# Designing a minibinder for a bacterial lactate utilization protein

The target is a bacterial lactate utilization protein: MYFKDAIKKCEDLKIRRTVEALKKNHIEAFYAKTPEEAVIIFKDLVRENSVVTAGGCMTSIELGIVEILRSGVYNYIDRERPGITPEEVQVVQRQAFTADYFITGTNAITEKGELFNIDGNGNRVAAISYGPKEVIVIAGSNKIVRDAEEARKRVKEISAPANAMRLDCNTPCTIDGICRNCASEKRICCTEVLTGYQRIKNRIKVIIVDGDFGF

The starting binder: GFKEKARRILKKFRQVFDEYGNNVPDELVEEMLRDLEELLEEIKKGSSPEARKGVKLAKEALKVFRKAMRDRARFKMYLRQVITFLYFIL

Predicted starting complex, target first:
């Protein structure tokens, strides 16, 4: 077996056991081998004309799902619509907790079937935890880590500095890419949540797309 | 019907995505624009709720494709979004 095929086989097996671990925690999970499969799964999971909101998912942007949300297929609660005021954003963010579906990403997925997220304002991790009837998580397989400790390292070393740079936060990590657990006013790594076993079966549904998506 | 045309366009656009990425020849880009325009006109012939939804989706796909034409450095990114619209038209 050619070594690149063996590496791909190892990655495939990792994704499959992560899907099974999520299911053991009552988190429904799907393995999409292509971006197109992820879009088809998303279309099947989210009913047309339902109330939908979204946030914090670069993978959804890369897949074109955010553009679909704005197209009228769904009743989309859009906190980034053109012309929205800061006051309206606050109202929209609170309305998101009553949506039928919240479409989001995750900073990491552990092989123990957990989601790990660090949030600045806390609204994304709150909506994952409670409010929306269903949460649809879309993430690249690059987000899979061994456990919660590796998840925190991944976020602090990769995701948080990169996102701080993207958002132009001027935190210490935007200078050299190193998290220093700063006390800056614009700090974006504030609330850490590990989401494990779910009492409500399949309220959270995870689409893992084979590949390198988001950060 | 329009779904058959959408399937043919989808197959073509996926092949272009895989073969060229950002470096699609100008003649092929113009051909793809015409394909989307023809799809929109075909969908407009219907009056069903499905056709009305398809018109909205095809109009949005055309807007995104025109962005791709203006920003060729990111053509692949925009084409993926157009392909997603085609899946929703089907």
């Amino acid at each position: 077996m050619y070594f690149k095929d063996a590496i791909k086989k190892c990655e495939d097996l990792k994704i499959r056991r992560t899907v099974e671990a999520l299911k053991k925690n009552h988190i429904e999970a799907f393995y999409a081998k292509t971006p197109e499969e992820a879009v088809i799964i998303f279309k099947d999971l989210v009913r047309e004309n339902s109330v939908v909101t979204a946030g914090g998912c670069m993978t959804s942007i890369e897949l074109g799902i955010v553009e679909i949300l704005r197209s009228g297929v769904y009743n989309y609660i859009d906190r980034e619509r053109p012309g929205i005021t800061p006051e309206e954003v606050q109202v929209v963010q609170r309305q998101a907790f009553t949506a039928d579906y919240f479409i989001t990403g995750t900073n990491a997925i552990t092989e123990k079937g957990e989601l790990f997220n660090i949030d600045g304002n806390g609204n994304r991790v709150a909506a994952i935890s409670y409010g929306p009837k269903e949460v649809i998580v879309i993430a690249g397989s690059n987000k899979i880590v061994r456990d919660a400790e590796e998840a925190r390292k991944r976020v602090k070393e990769i995701s948080a500095p990169a996102n701080a740079m993207r958002l132009d936060c001027n935190t210490p990590c935007t200078i050299d890419g190193i998290c220093r657990n700063c006390a800056s006013e614009k700090r974006i790594c504030c609330t850490e949540v590990l989401t494990g076993y779910q009492r409500i079966k399949n309220r959270i549904k995870v689409i893992i797309v084979d590949g390198d998506f988001g950060f | 019907g329009f779904k058959e045309k959408a399937r043919r366009i989808l197959k073509k656009f996926r092949q272009v995505f895989d073969e060229y990425g950002n470096n699609v020849p100008d003649e092929l880009v113009e051909e793809m624009l015409r394909d989307l325009e023809e799809l929109l006109e075909e969908i407009k012939k219907g009056s069903s709720p499905e056709a009305r939804k398809g018109v909205k989706l095809a109009k949005e796909a055309l807007k995104v494709f025109r962005k791709a034409m203006r920003d060729r450095a990111r053509f692949k990114m925009y084409l993926r979004q157009v392909i997603t619209f085609l899946y929703f038209i089907l």

All structures and outcomes here are computed predictions, and none has been confirmed by experiment.

## L57W

The binder's L57 rests against target V73. How would you characterise predicted binding with L57W? Severely impaired. The mutant has no reliable docked position, perhaps because tryptophan is too bulky for leucine's space.

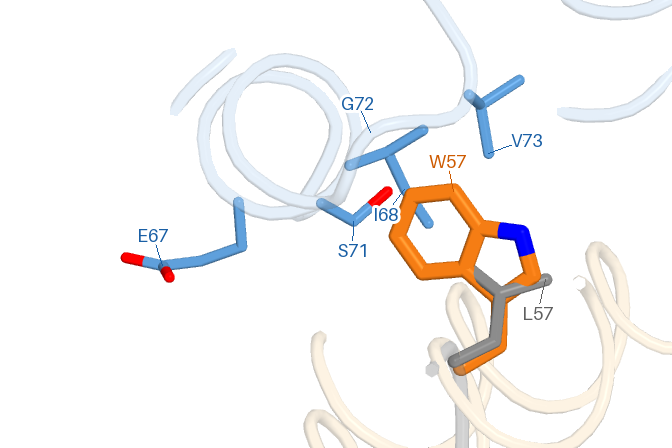
L57W overlaid on the earlier pose near target I68 and V73, with the old side chain gray, the new one orange and target residues blue. Each close-up shows one of several predicted models, with close polar atoms joined by dashes; a bond that most other predictions lack is treated as absent in the text.

## F85I

The binder's F85 lies against target E67 and I68. With F85I, would the modelled grip be firmer? Yes, and this mutant becomes the baseline. Isoleucine keeps only the I68 contact, but binder K53 now reaches target V73, and binder K56 hydrogen-bonds to the backbone of target G72. Although helix 4 gives up some contacts, the smaller hydrophobic side chain may let helix 3 settle closer.

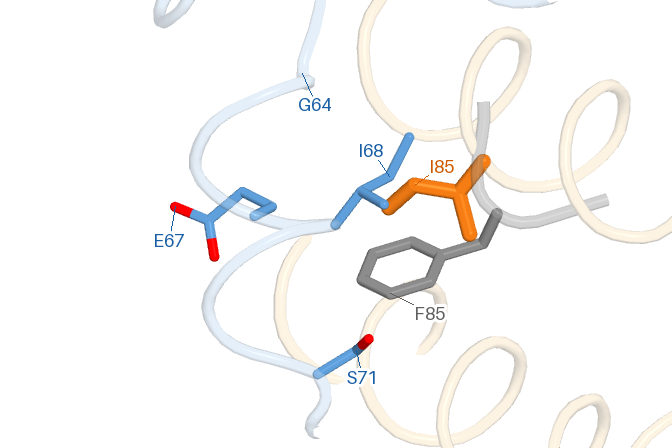
F85I beside target E67 and I68.

## I85R

The binder's I85 now touches target I68. Is I85R a help, a hindrance or neither for predicted binding? A major hindrance. No dependable complex emerges, probably because a long, charged side chain suits this hydrophobic contact poorly.

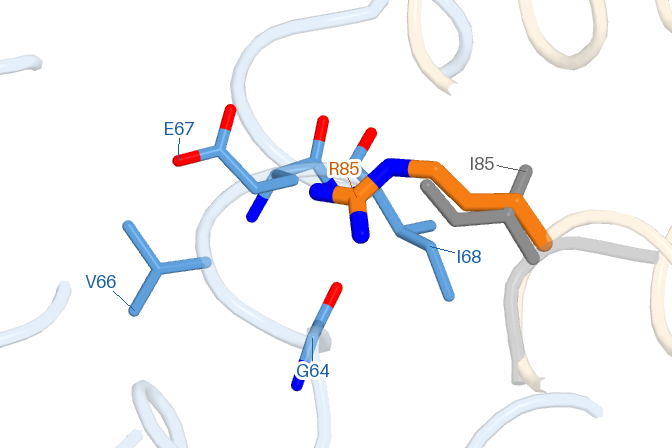
I85R overlaid on the earlier pose near target E67 and I68.

## F88G

The binder's F88 nestles among target V39, K43, I68 and Y74, and its backbone hydrogen-bonds to K43. Does F88G increase computed binding, decrease it or leave it unchanged? It decreases it sharply, and the docking becomes uncertain. Glycine presumably leaves this largely hydrophobic pocket empty and may also loosen the helix.

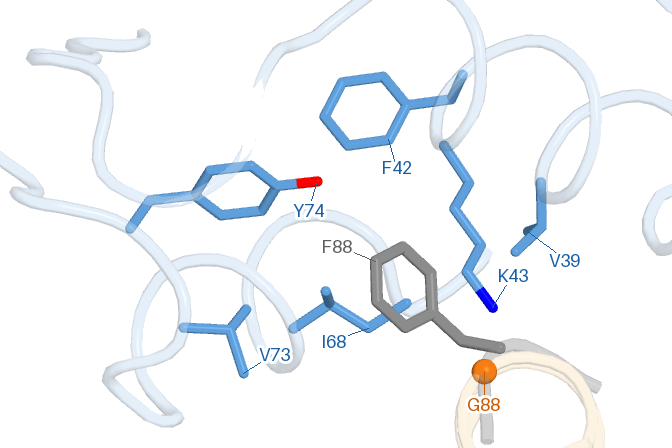
F88G overlaid on the earlier pose among target V39, K43, I68 and Y74.

## V64L

The binder's V64 touches target E67. Does V64L give better predicted affinity than the baseline? No, poorer. Leucine still touches E67, but binder E60 and K67 lose their contact and salt bridge with it. The longer side chain may push these neighbours away.

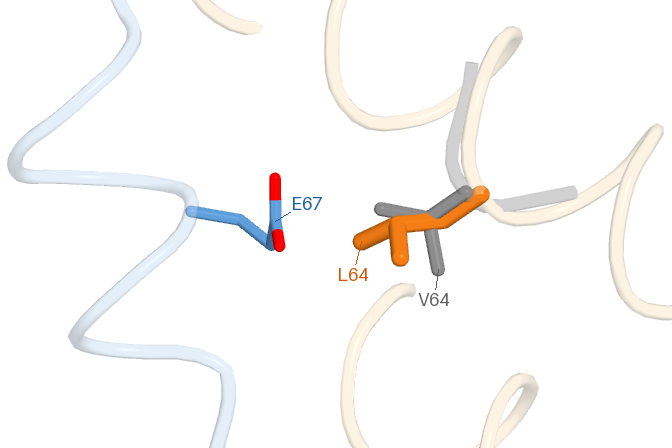
V64L beside target E67.

## M77A

The binder's M77 only grazes target E62. If we can afford only mutants predicted to bind better, does M77A qualify? It doesn't; the prediction is flat. Alanine makes no lasting target contact, which suggests that methionine contributes little.

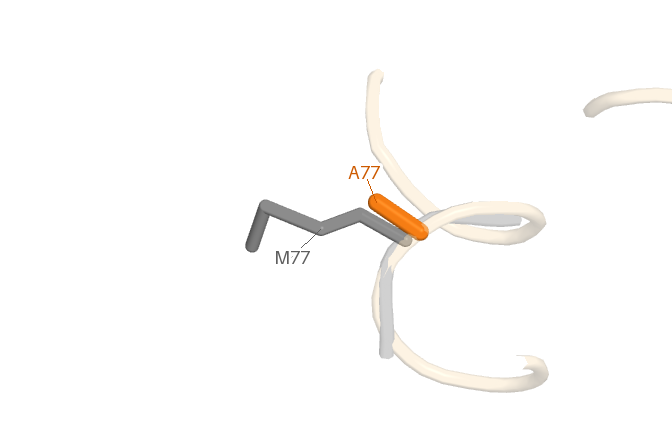
M77A, with no target residue close enough to draw.

## F88Q

Return to the binder's F88, among target V39, K43, I68 and Y74. What happens to predicted binding with F88Q? It is badly impaired, with no trustworthy placement on the target. Glutamine restores some of the volume glycine lacks, but its polar amide is probably a poor replacement for the ring.

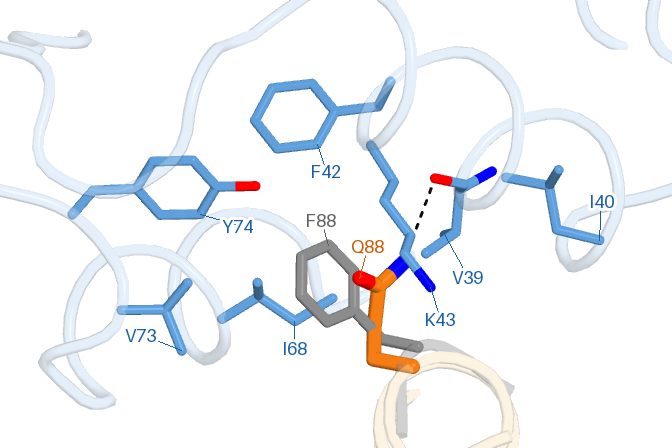
F88Q among target V39, K43, I68 and Y74.

## K56I

The binder's K56 touches target G72 and V73 and hydrogen-bonds to the G72 backbone. Would K56I hold on more firmly in the model? No, far less firmly. Isoleucine touches target S71 instead, while binder K53 leaves target V73 and binder K67 loses its salt bridge. A short hydrocarbon cannot replace lysine's hydrogen bond, which likely helps position helix 3.

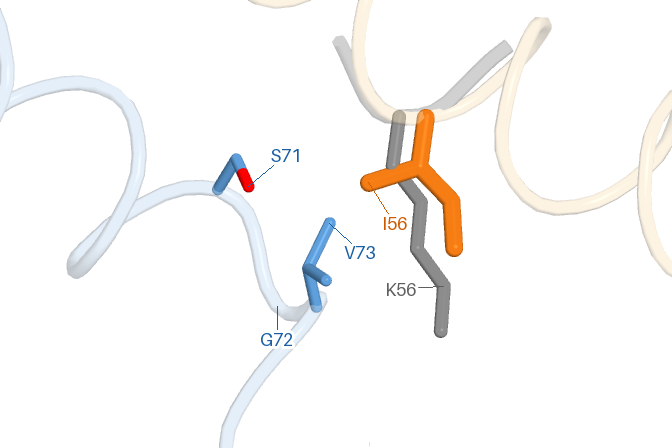
K56I near target S71, G72 and V73.

## E60Y

The binder's E60 touches target S71 and E67, putting two negative charges close together. What is your verdict on E60Y for predicted binding? A serious hindrance. Tyrosine hydrogen-bonds to target E67 and touches R70 and S71, and helix 4 gains contacts, but binder K56 loses target G72 and binder L57 loses target I68. The rigid ring may remove the repulsion at the cost of displacing helix 3.

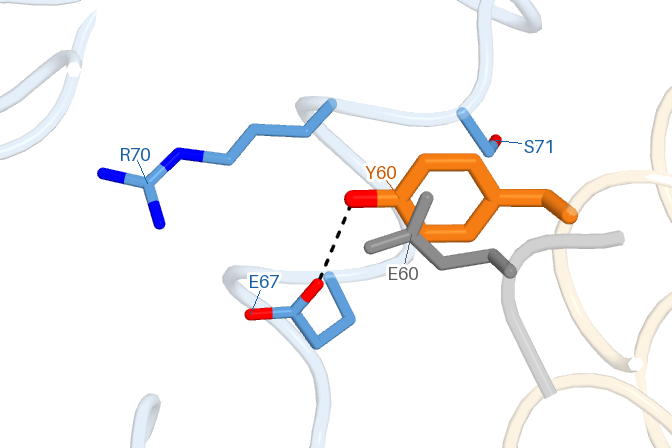
E60Y beside target E67, R70 and S71.

## R14L

The binder's R14, on helix 1, just brushes target E36. How would you classify computed binding after R14L? Greatly decreased, with no convincing docked arrangement. So faint a contact does not explain the result, though losing a positive charge near E36 could contribute.

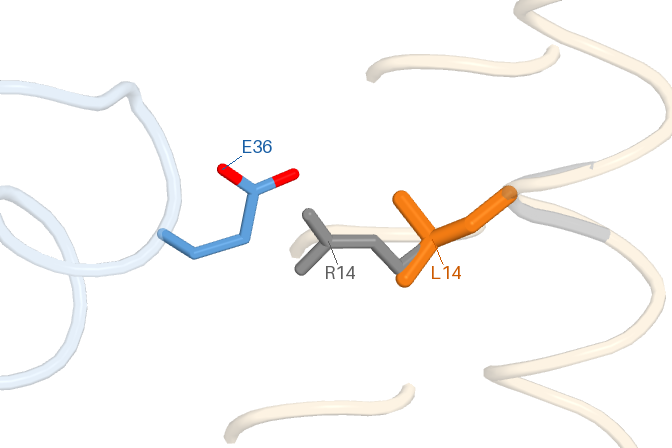
R14L overlaid on the earlier pose near target E36.

## D18E

The binder's D18 has no consistent contact with the target. Does D18E raise predicted affinity? No, it stays about equal. Glutamate keeps the charge and also fails to engage the target, so its extra length probably matters little.

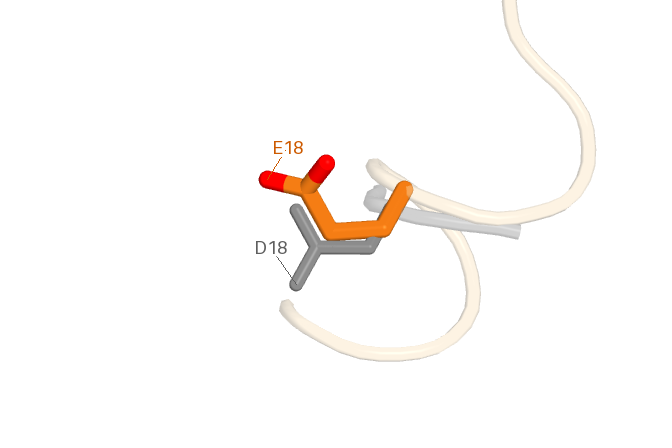
D18E, with no target residue close enough to draw.

## F88W

Consider again the binder's F88, held by target V39, K43, I68 and Y74. Does F88W earn a place on a shortlist of predicted improvements? It doesn't; expected binding falls steeply, and no reliable complex forms. Together with glycine and glutamine, tryptophan suggests that the pocket needs a hydrophobic group of about phenylalanine's size.

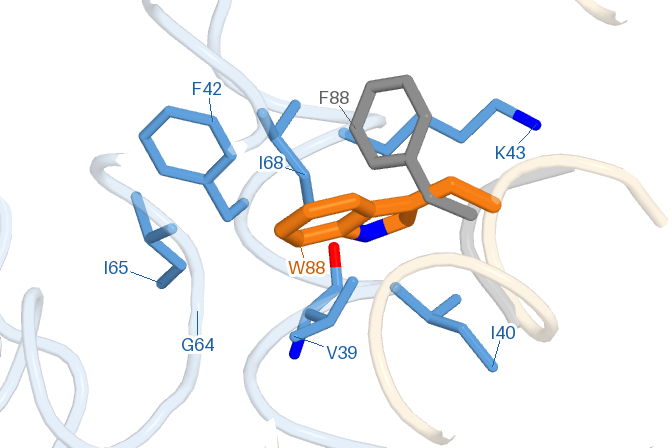
F88W overlaid on the earlier pose near target V39, F42, K43 and I68.

## K67R

The binder's K67 forms a salt bridge with target E67. How does predicted binding respond to K67R? It is essentially unchanged, so lysine stays. Arginine keeps the bridge, and binder E60 picks up a contact with target R70. Either positive side chain appears to serve.

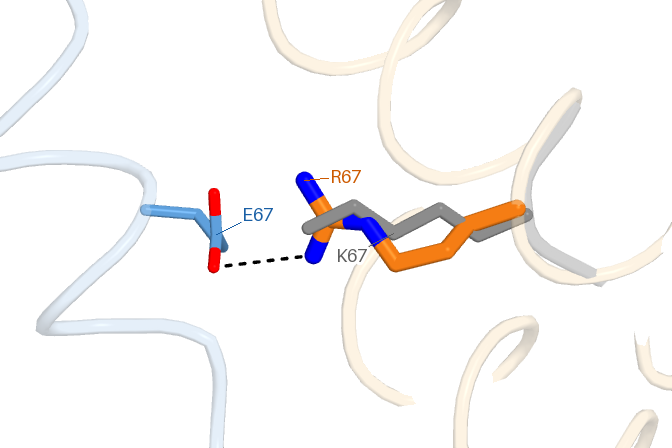
K67R beside target E67.

## E60R

The binder's E60 still lies against target S71 and the like-charged E67. Would E60R tighten the modelled hold? Yes, and this mutant becomes the baseline. Arginine forms a salt bridge with target E67 and touches R70 and S71. Turning repulsion into attraction probably outweighs both the nearby positive charge of R70 and the lost contact between binder L57 and target I68. Unlike tyrosine, flexible arginine leaves binder K56's hydrogen bond intact.

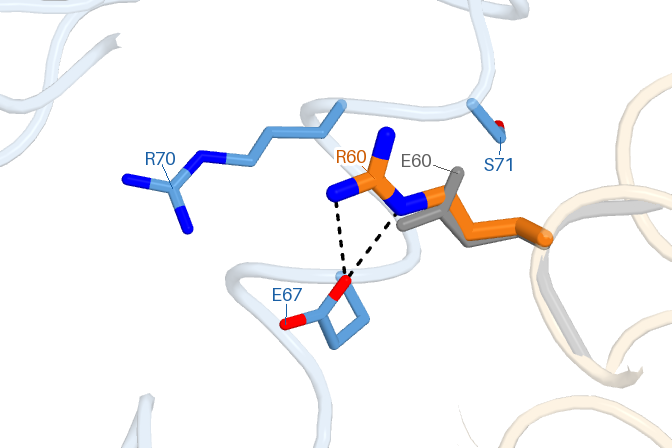
E60R beside target E67, R70 and S71.

## R14K

In this baseline, the binder's R14 makes no persistent target contact. Does R14K help or hinder predicted binding? Neither, really. Lysine skims target E36, while binder I83 loses touch with it. Set against leucine, this hints that position 14 needs a charged or polar residue.

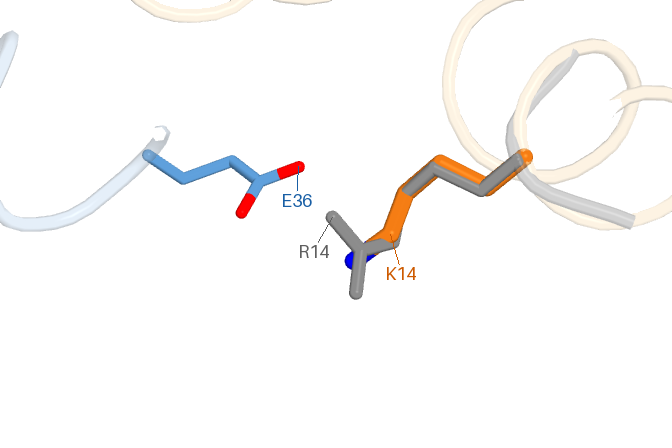
R14K near target E36.

## K67R alongside R60

The binder's K67 now shares target E67 with binder R60. In this setting, does K67R move computed binding up or down? It stays about level. The salt bridge persists and no other contact changes, again suggesting that charge matters more than shape here.

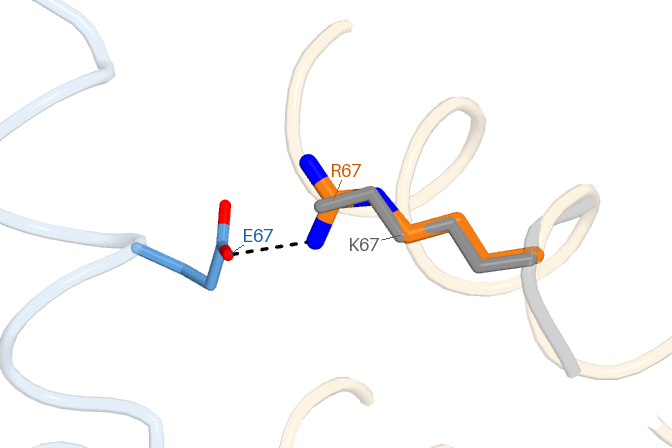
K67R next to target E67.

## T84W

The binder's T84 sits against target V39 and L63 and hydrogen-bonds to the L63 backbone. Does T84W offer better predicted affinity than the baseline? No, much poorer, and the binder's placement becomes unreliable. Tryptophan removes the hydroxyl and probably overfills a tight site.

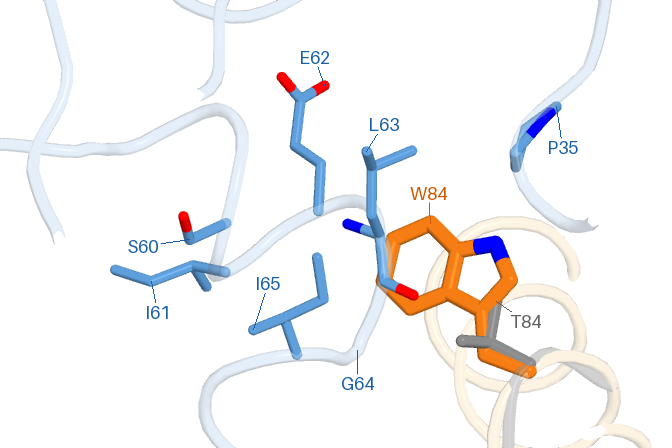
T84W overlaid on the earlier pose near target L63 and G64.

## R74Y

The binder's R74 lies in a loop, with no regular target contact. On a budget reserved for predicted gains, does R74Y make the cut? It doesn't; expected binding is flat. Tyrosine makes no stable contact either, probably because this position lies outside the interface.

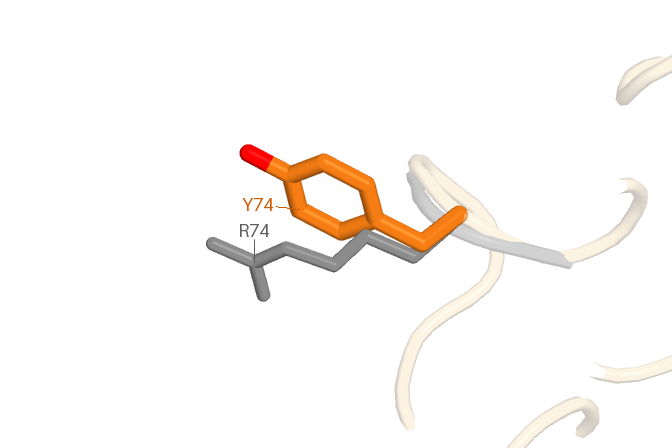
R74Y, with no target residue close enough to draw.

## What this target wants

The best design carries F85I and E60R. It is predicted to bind far better than the starting binder, with a confidently modelled interface.

Its sequence: GFKEKARRILKKFRQVFDEYGNNVPDELVEEMLRDLEELLEEIKKGSSPEARKGVKLAKRALKVFRKAMRDRARFKMYLRQVITILYFIL

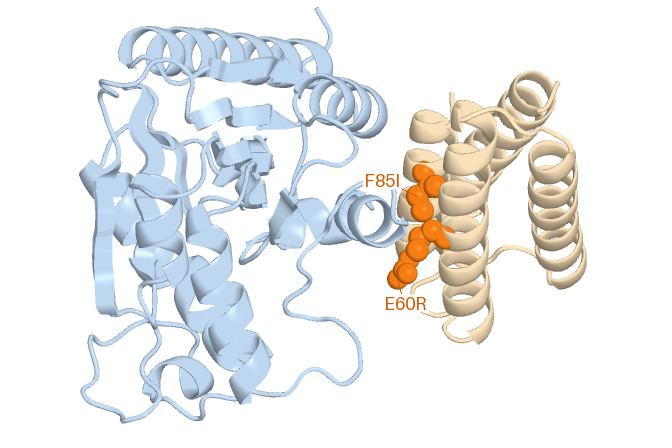
The final complex, with the target pale blue, the binder pale orange and the side chains that differ from the start as orange spheres.

On binder helix 4, the predictions favor phenylalanine at 88 to fill the pocket of target V39, K43, I68 and Y74. They also favor a small hydrogen-bonding residue at 84, against target L63, and a compact hydrophobic one such as isoleucine at 85. Binder Q81, I83 and Y87 add contacts, though no substitution tests them.

On binder helix 3, they favor positive side chains: arginine at 60 and lysine or arginine at 67 for target E67, and lysine at 56 for the target G72 backbone. Binder K53, also untested, pairs with target E48. Between these charges, leucine at 57 and valine at 64 provide modestly sized packing groups.

Binder positions 18, 74 and 77 tolerate the substitutions tried. The predictions argue against extra bulk at 57, 64, 84 or 88, glycine or glutamine at 88, arginine at 85, tyrosine at 60, and trading the positive charge at 14 or 56 for a hydrophobic side chain.